Scientist: The target is a PIN-like domain-containing protein from Campylobacter ureolyticus, or possibly one domain of it: MSIYLIDIENVNLELFLKSKNFEKTDKFYLVDNSNLKFSMFVLEFFEDIEYKIYHFNSADKNYADKILFTILGSILNRPEYVNDKIYMVSNDIIFEELEYTENLFKKKVINLKFLNSTSKVLVKTNNNENLKIKNIYEKNKFDIKNLSNSYKNNGDFHNALVKKYGMQIGKNIYKFMKDN

The starting minibinder is: SDDEVDDLIFSQLAAQVALYKNNPKVFEAAEKILAEAKRRRDAGGIEEAVKWLFNQIEEVLEEDADERRRQ

In silico complex, binder last:
């Protein structure tokens, strides 16, 4: 299990979620000063994965950093997280100096740098994504049906789709077949 | 296209390797990882190369944190 603390005003959340493989047991703490609206992809991602979001509205440019350090301190003090990897996802230079908190708690805290949230994401609309999924399904219909017939359990079939097409596409093919 | 998004992510991760220049061990390891990631991008799917690159950088950062914690 890994814990991700993310400044979603600083880091592009949707692109971050697309850049890694995550486990269902991973946990997310999101800090938002921008009243960010989630795309369909982000909403679907968090259907199965635990997250908390902390909204605030502050003129203090660094207020998100203060909240992130507060959450980090709370997590580092909890014994149930002793074996968890902790990732601070921000490009802010203040998180390059995490060594003293790691020494105080004897836990790894990793600063992950990623694309700024101001980097525009050319992500297709829900209509474009649905069309893409439909096209993949039709081009691979024979293989997908064979895969479906190989498993008696819908969960195993879903996992096989995810394995073959990736988390995003495989999940959406499964949803497309359920809805049609 | 999805390739355009993955190209943007790859380019940003590649540029962020330079941010580790103040830690020579991490920087040298990250440069080798970036070279291999470029080979994987050119030989296969860019999405897989992006995820491989990110995972390898994480592993280097984790080893560096382990070393710092032991000191």
């Amino acid at each position: 299990m890994s814990i991700y603390l993310i400044d979603i005003e600083n880091v592009n959340l949707e692109l971050f979620l697309k850049s890694k493989n995550f486990e269902k047991t991973d946990k997310f703490y999101l800090v938002d000063n921008s009243n960010l609206k989630f795309s369909m992809f982000v909403l679907e991602f968090f259907e199965d994965i635990e997250y908390k979001i902390y909204h605030f509205n502050s003129a203090d440019k660094n207020y998100a950093d203060k909240i992130l350090f507060t959450i980090l301190g709370s997590i580092l003090n909890r014994p149930e997280y002793v074996n968890d990897k902790i990732y601070m996802v921000s490009n802010d230079i203040i998180f390059e100096e995490l060594e003293y908190t790691e020494n105080l708690f004897k836990k790894k805290v990793i600063n992950l740098k990623f694309l700024n949230s101001t980097s525009k994401v050319l992500v297709k609309t829900n209509n474009n994504e649905n069309l893409k999924i439909k096209n993949i399904y039709e081009k691979n219909k024979f293989d997908i049906k064979n895969l479906s017939n190989s498993y008696k359990n819908n969960g195993d079939f879903h996992n096989a789709l995810v394995k073959k097409y990736g988390m995003q596409i495989g999940k959406n093919i499964y949803k497309f077949m359920k809805d049609n | 296209s999805d390739d355009e998004v993955d190209d943007l992510i790859f380019s940003q991760l590649a540029a962020q390797v330079a941010l580790y220049k103040n830690n020579p061990k991490v920087f040298e390891a990250a440069e080798k990882i970036l070279a291999e990631a470029k080979r994987r991008r050119d030989a296969g799917g860019i999405e897989e190369a992006v995820k491989w690159l990110f995972n390898q950088i994480e592993e280097v950062l984790e080893e560096d944190a382990d070393e710092r914690r032991r000191q």

Every structure and every effect on binding here is a computational prediction, not a measurement.

The first step is Asp2Glu/Gln16His, in the binder's helix 1, where neither residue has a reliable target contact. Does it push predicted affinity up or down?

Colleague: Down. Neither design settles into a trustworthy position on the target, so contacts can't explain the drop.

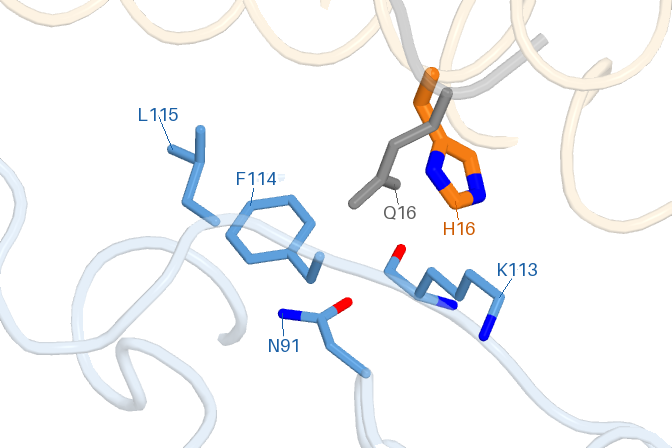
Gln16His near target Asn91, Lys113, Phe114 and Leu115, with the old side chain gray, the new one orange and target residues blue. Each close-up shows one of several predicted models, with close polar atoms joined by dashes; the text follows the consensus of the predictions, so the two can differ.

Scientist: Gln12Ile/Glu58Leu replaces polar residues in helices 1 and 3, both without known partners. Is it a predicted improvement over the parent?

Colleague: No, it's a setback. The placement stays uncertain, and the two mutations' effects can't be separated.

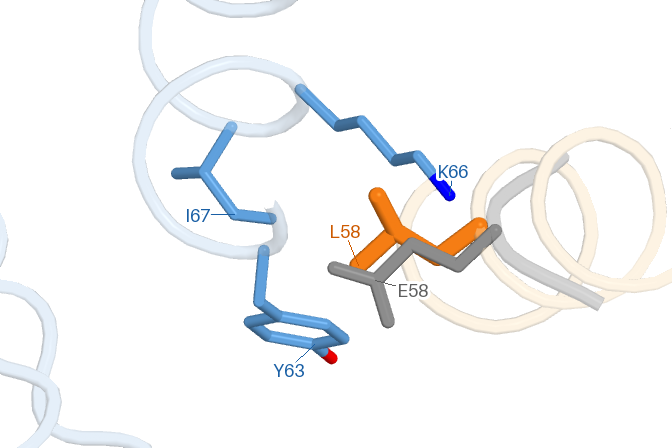
Glu58Leu with target Tyr63, Lys66 and Ile67, the old binder overlaid on the new pose.

Scientist: Is Phe54Lys, at a helix 3 position with no established contact, expected to harm binding?

Colleague: Yes, it's deleterious. Trading an aromatic ring for a charge may remove useful nonpolar surface, but there is no dependable complex to check that against.

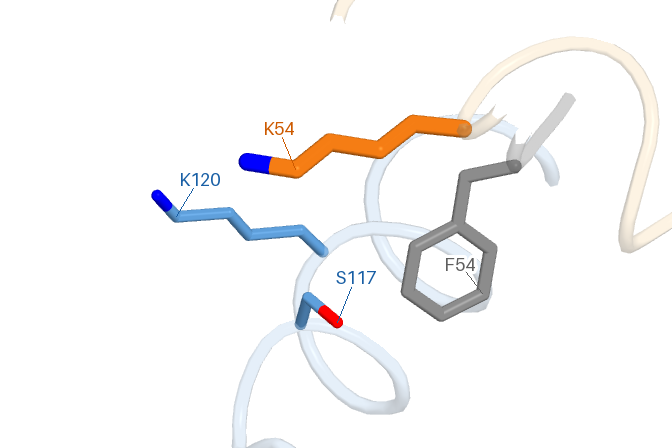
Phe54Lys with target Ser117 and Lys120, the old binder overlaid on the new pose.

Scientist: Gln12 still has no defined partner. How does Gln12Leu fare against the parent?

Colleague: Worse, by prediction. The extra hydrophobicity doesn't give the binder a definite site.

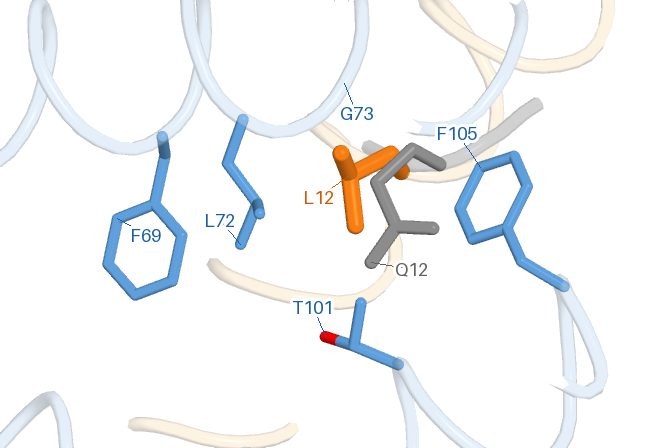
Gln12Leu with target Phe69, Leu72, Gly73, Thr101 and Phe105, the old binder overlaid on the new pose.

Scientist: And Gln12Ile alone, at that same position: does computed affinity rise or fall?

Colleague: It falls, again without a clear binding mode. Since isoleucine hurts by itself, the earlier double mutant says little about Leu58.

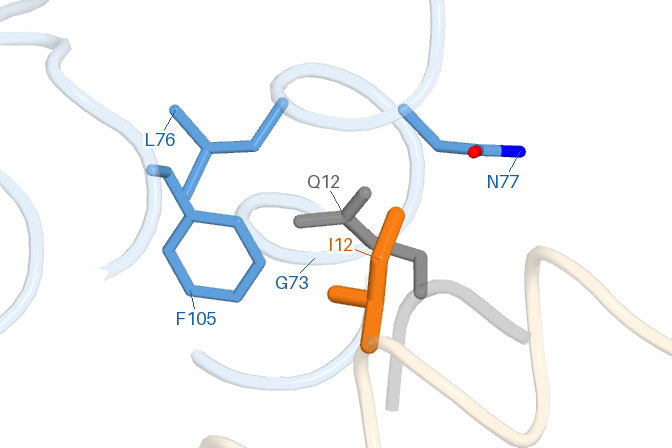
Gln12Ile with target Gly73, Leu76, Asn77 and Phe105, the old binder overlaid on the new pose.

Scientist: Arg68, near the end of helix 3, has no assignable contact either. Does Arg68Tyr improve on the parent?

Colleague: No, it's predicted to bind worse. The docking remains too uncertain to say why.

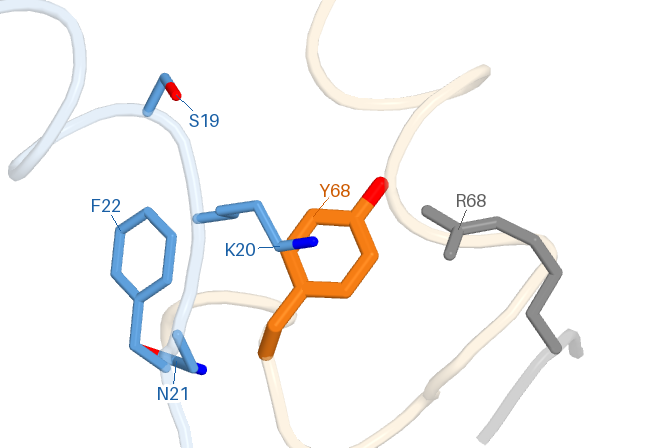
Arg68Tyr with target Ser19, Lys20, Asn21 and Phe22, the old binder overlaid on the new pose.

Scientist: Is Glu62Phe deleterious? That helix 3 glutamate also lacks a reliable partner.

Colleague: No, it's predicted to be about neutral. The ring does find a place against target Lys85, Tyr87, Lys108 and Ile110, but those contacts bring no clear advantage. The starting design remains the parent.

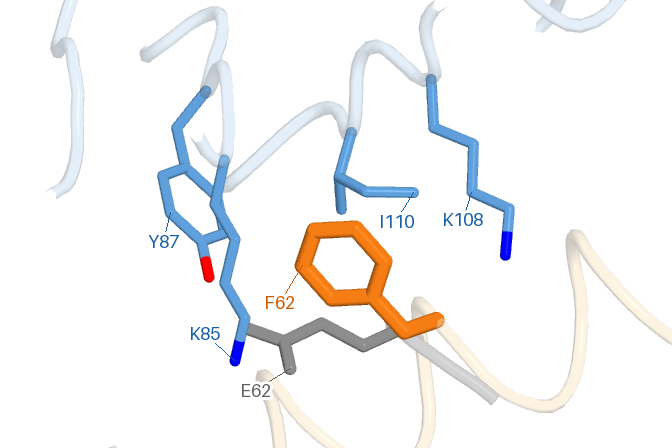
Glu62Phe with target Lys85, Tyr87, Lys108 and Ile110.

Scientist: One turn earlier is Glu58, likewise without a defined contact. How does Glu58Ile compare?

Colleague: It fares far better in the prediction and becomes the parent. The binder now has a well-defined position, with Ile58 against target Lys20, Tyr87 and Leu112. The aromatic ring, the leucine and the lysine's hydrocarbon stem form a largely nonpolar patch. Isoleucine can probably cover it without the cost of stripping water from a carboxylate.

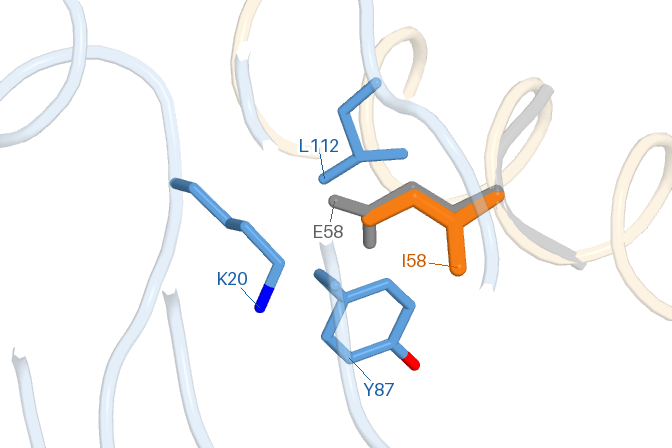
Glu58Ile with target Lys20, Tyr87 and Leu112.

Scientist: In this parent, Gln12 rests against target Phe114 and Leu115. Which way does Gln12Ile move predicted affinity now?

Colleague: Sharply down, and the defined placement is lost. Hydrophobic neighbors evidently don't guarantee that a hydrophobic replacement fits. Isoleucine branches close to the backbone, which may crowd the site. But leucine also did worse earlier, so glutamine's reach or polar tip may matter too.

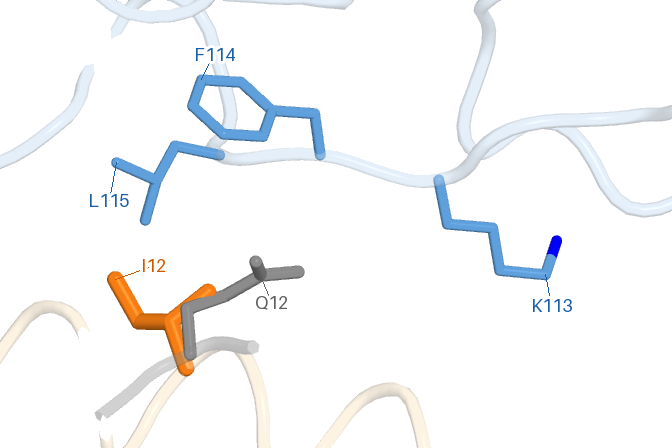
Gln12Ile with target Lys113, Phe114 and Leu115, the variant overlaid on the earlier design's pose.

Scientist: The binder's Phe54 touches target Phe16, Ser19, Lys20 and Phe114. Is Phe54Met an improvement?

Colleague: Yes, a predicted improvement, and it's carried forward. Met54 keeps Phe16, Ser19 and Lys20 but gives up Phe114, while binder Val5 loses its hold on target Leu15. Lost contacts don't explain a gain. Perhaps a flexible nonpolar chain fits more comfortably than a rigid ring, while staying uncharged, unlike the earlier lysine.

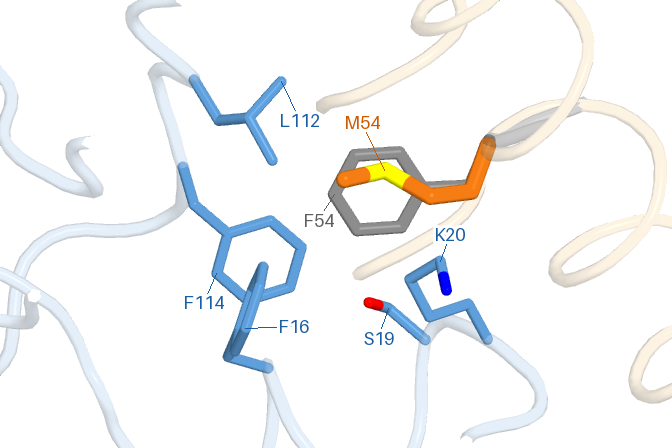
Phe54Met with target Phe16, Ser19, Lys20, Leu112 and Phe114.

Scientist: Val5Glu/Arg69His alters both ends of the binder. Val5 only grazes target Leu15, and Arg69 only grazes target Glu102. Is the pair deleterious?

Colleague: No, it's predicted to be advantageous, and this becomes the parent. Glu5 lies against target Leu15 and Val123 and forms a salt bridge with Lys18, despite the like charge of Glu14 nearby. His69 rests on target Glu102 and Lys107. Elsewhere, binder Arg68 gains a salt bridge to Glu102, and Gln12 makes steady contact with Phe114. Securing both ends plausibly helps, though neither mutation can take the credit alone.

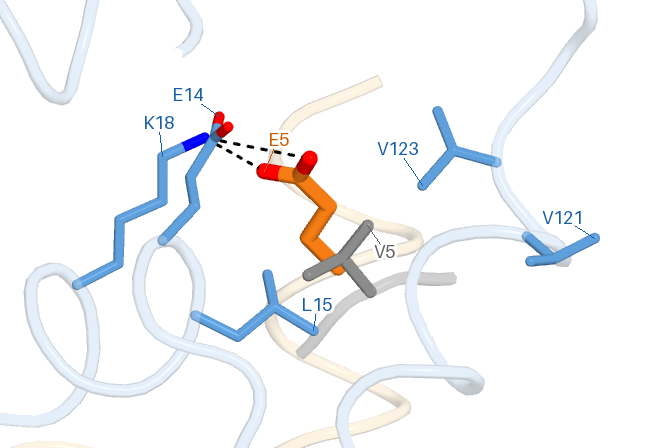
Val5Glu with target Glu14, Leu15, Lys18, Val121 and Val123.

Scientist: Arg68Leu/His69Gly replaces the arginine paired with target Glu102 and the histidine touching Glu102 and Lys107. How does it fare?

Colleague: Predicted binding is worse. Leu68 finds no lasting partner, and Gly69 hardly reaches Glu102. Binder Glu62 also loses contact with target Ile110, and Ala65 with Lys108. Removing the charge pair and introducing a helix-weakening glycine could each loosen this end.

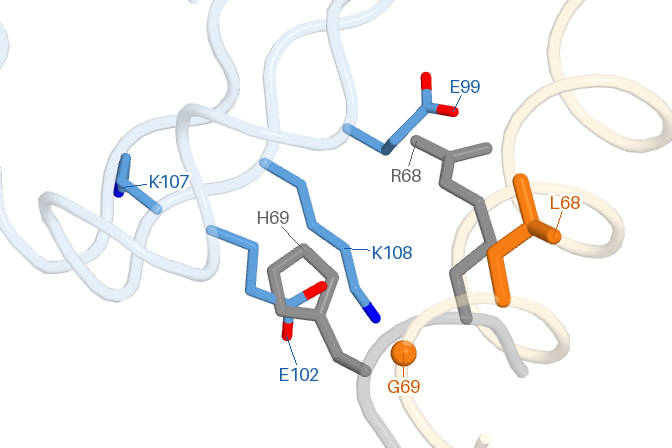
Arg68Leu/His69Gly with target Glu99, Glu102, Lys107 and Lys108.

Scientist: Next is Asp2His/Lys51Ala. Asp2 just brushes target Lys18, while Lys51, in helix 3, lies along target Lys20 and Asn21 and hydrogen-bonds to Asn21. Up or down?

Colleague: Far down, in the prediction. His2 remains marginal, and Ala51 only skims target Ser19, Lys20 and Asn21. Binder Met54 loses Ser19, although Glu4 picks up target Val121. I suspect the loss of lysine's reach and hydrogen bond, but the histidine may contribute.

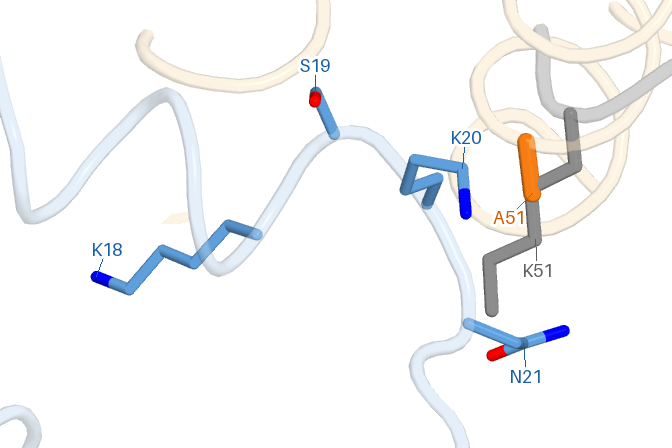
Lys51Ala with target Lys18, Ser19, Lys20 and Asn21.

Scientist: Gln12 still sits against target Phe114 and Leu115. Does Gln12Val beat the parent?

Colleague: No, it's predicted to be much worse, with no dependable placement. Valine, like isoleucine and leucine, is branched and lacks an amide. Together they suggest that this position prefers glutamine's slender shape or its polarity.

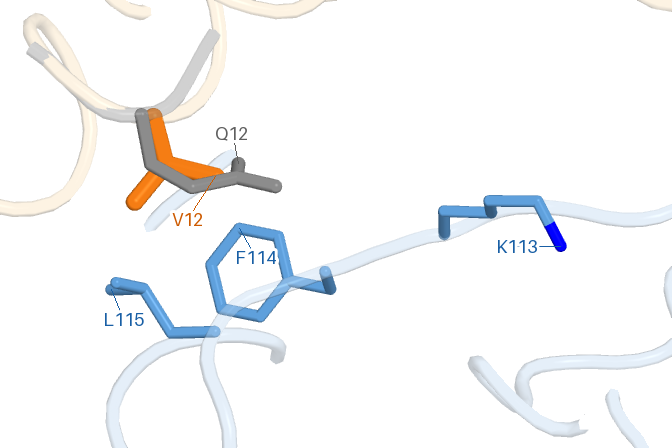
Gln12Val with target Lys113, Phe114 and Leu115, the variant overlaid on the earlier design's pose.

Scientist: Consider Glu5Gln/Met54Leu. Glu5 pairs with target Lys18 and touches Leu15 and Val123, near Glu14. Met54 meets target Phe16, Ser19 and Lys20. Is the change expected to be deleterious?

Colleague: Yes, severely, and the binder's position becomes uncertain. Glutamine would remove repulsion from Glu14 but also the salt bridge, and leucine is less adaptable than methionine. Either or both could be responsible.

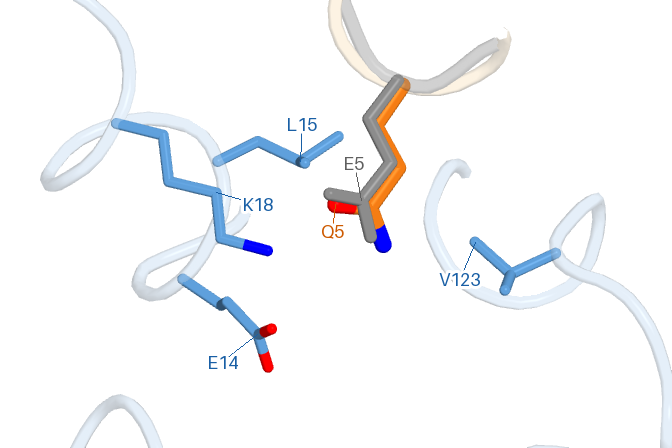
Glu5Gln with target Glu14, Leu15, Lys18 and Val123, the variant overlaid on the earlier design's pose.

Scientist: In Asp2Glu/Glu4Phe, the original residues make only glancing contacts, Asp2 with target Lys18 and Glu4 with target Lys124. How does it compare with the parent?

Colleague: It's predicted to fare far worse. Neither new side chain holds a target contact, and helix 1 appears to shift. Binder Leu8, Gln16 and Leu19 gain contacts with target Leu15, Phe114 and Lys113, respectively, while Gln12 loses Phe114. That rearrangement may be costly, though the contacts don't readily explain so large a drop.

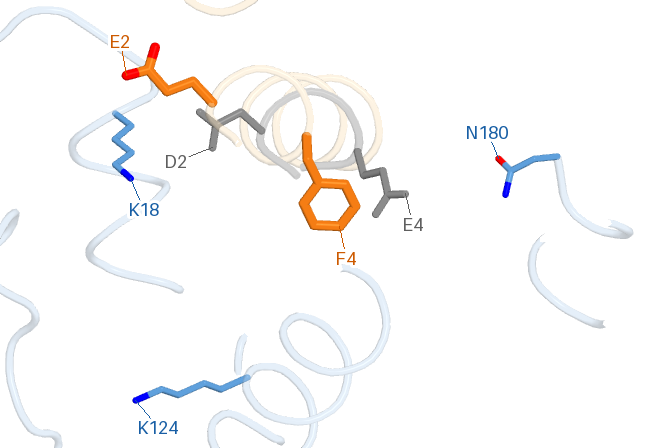
Asp2Glu/Glu4Phe with target Lys18, Lys124 and Asn180.

Scientist: Which design comes out best overall?

Colleague: The one carrying Val5Glu/Phe54Met/Glu58Ile/Arg69His, which has a confidently modelled interface and far better predicted binding than the start: SDDEEDDLIFSQLAAQVALYKNNPKVFEAAEKILAEAKRRRDAGGIEEAVKWLMNQIIEVLEEDADERHRQ

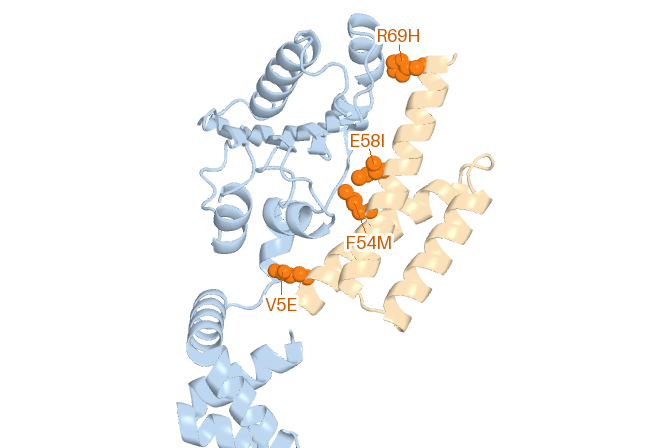
The whole final complex, with the target pale blue, the binder pale orange and side chains that differ from the start as orange spheres.

Scientist: So what does this target want from a binder?

Colleague: The predictions favor a largely nonpolar center with polar anchors around it. On the binder's helix 3, they favor isoleucine at 58, against target Lys20, Tyr87 and Leu112, and flexible methionine at 54, against Phe16, Ser19 and Lys20. Val50 and Leu61 extend that surface to target Ser19 and Ile110.

On helix 1, Leu8, Ile9 and Leu13 together cover target Leu15, Phe114, Leu115 and Ser119, though none was varied. Position 12 does best as glutamine, and Gln16 hydrogen-bonds to the backbone of target Lys113.

Around the edges, the best model matches charges: binder Glu5 with target Lys18, Glu62 with Lys85, Asp66 with Lys108, and Arg68 with Glu102. Binder Glu62 also hydrogen-bonds to Tyr87, Lys51 does so to Asn21, and His69 lies against Glu102 and Lys107. Support for these anchors comes mostly from paired mutations or the structure alone, so their individual worth is less certain.

The predictions argue against branched hydrophobic residues at binder position 12, glutamate at 58 and lysine at 54. They also caution against stripping away the polar anchors, or assuming that lightly engaged residues near the N-terminus are free to change.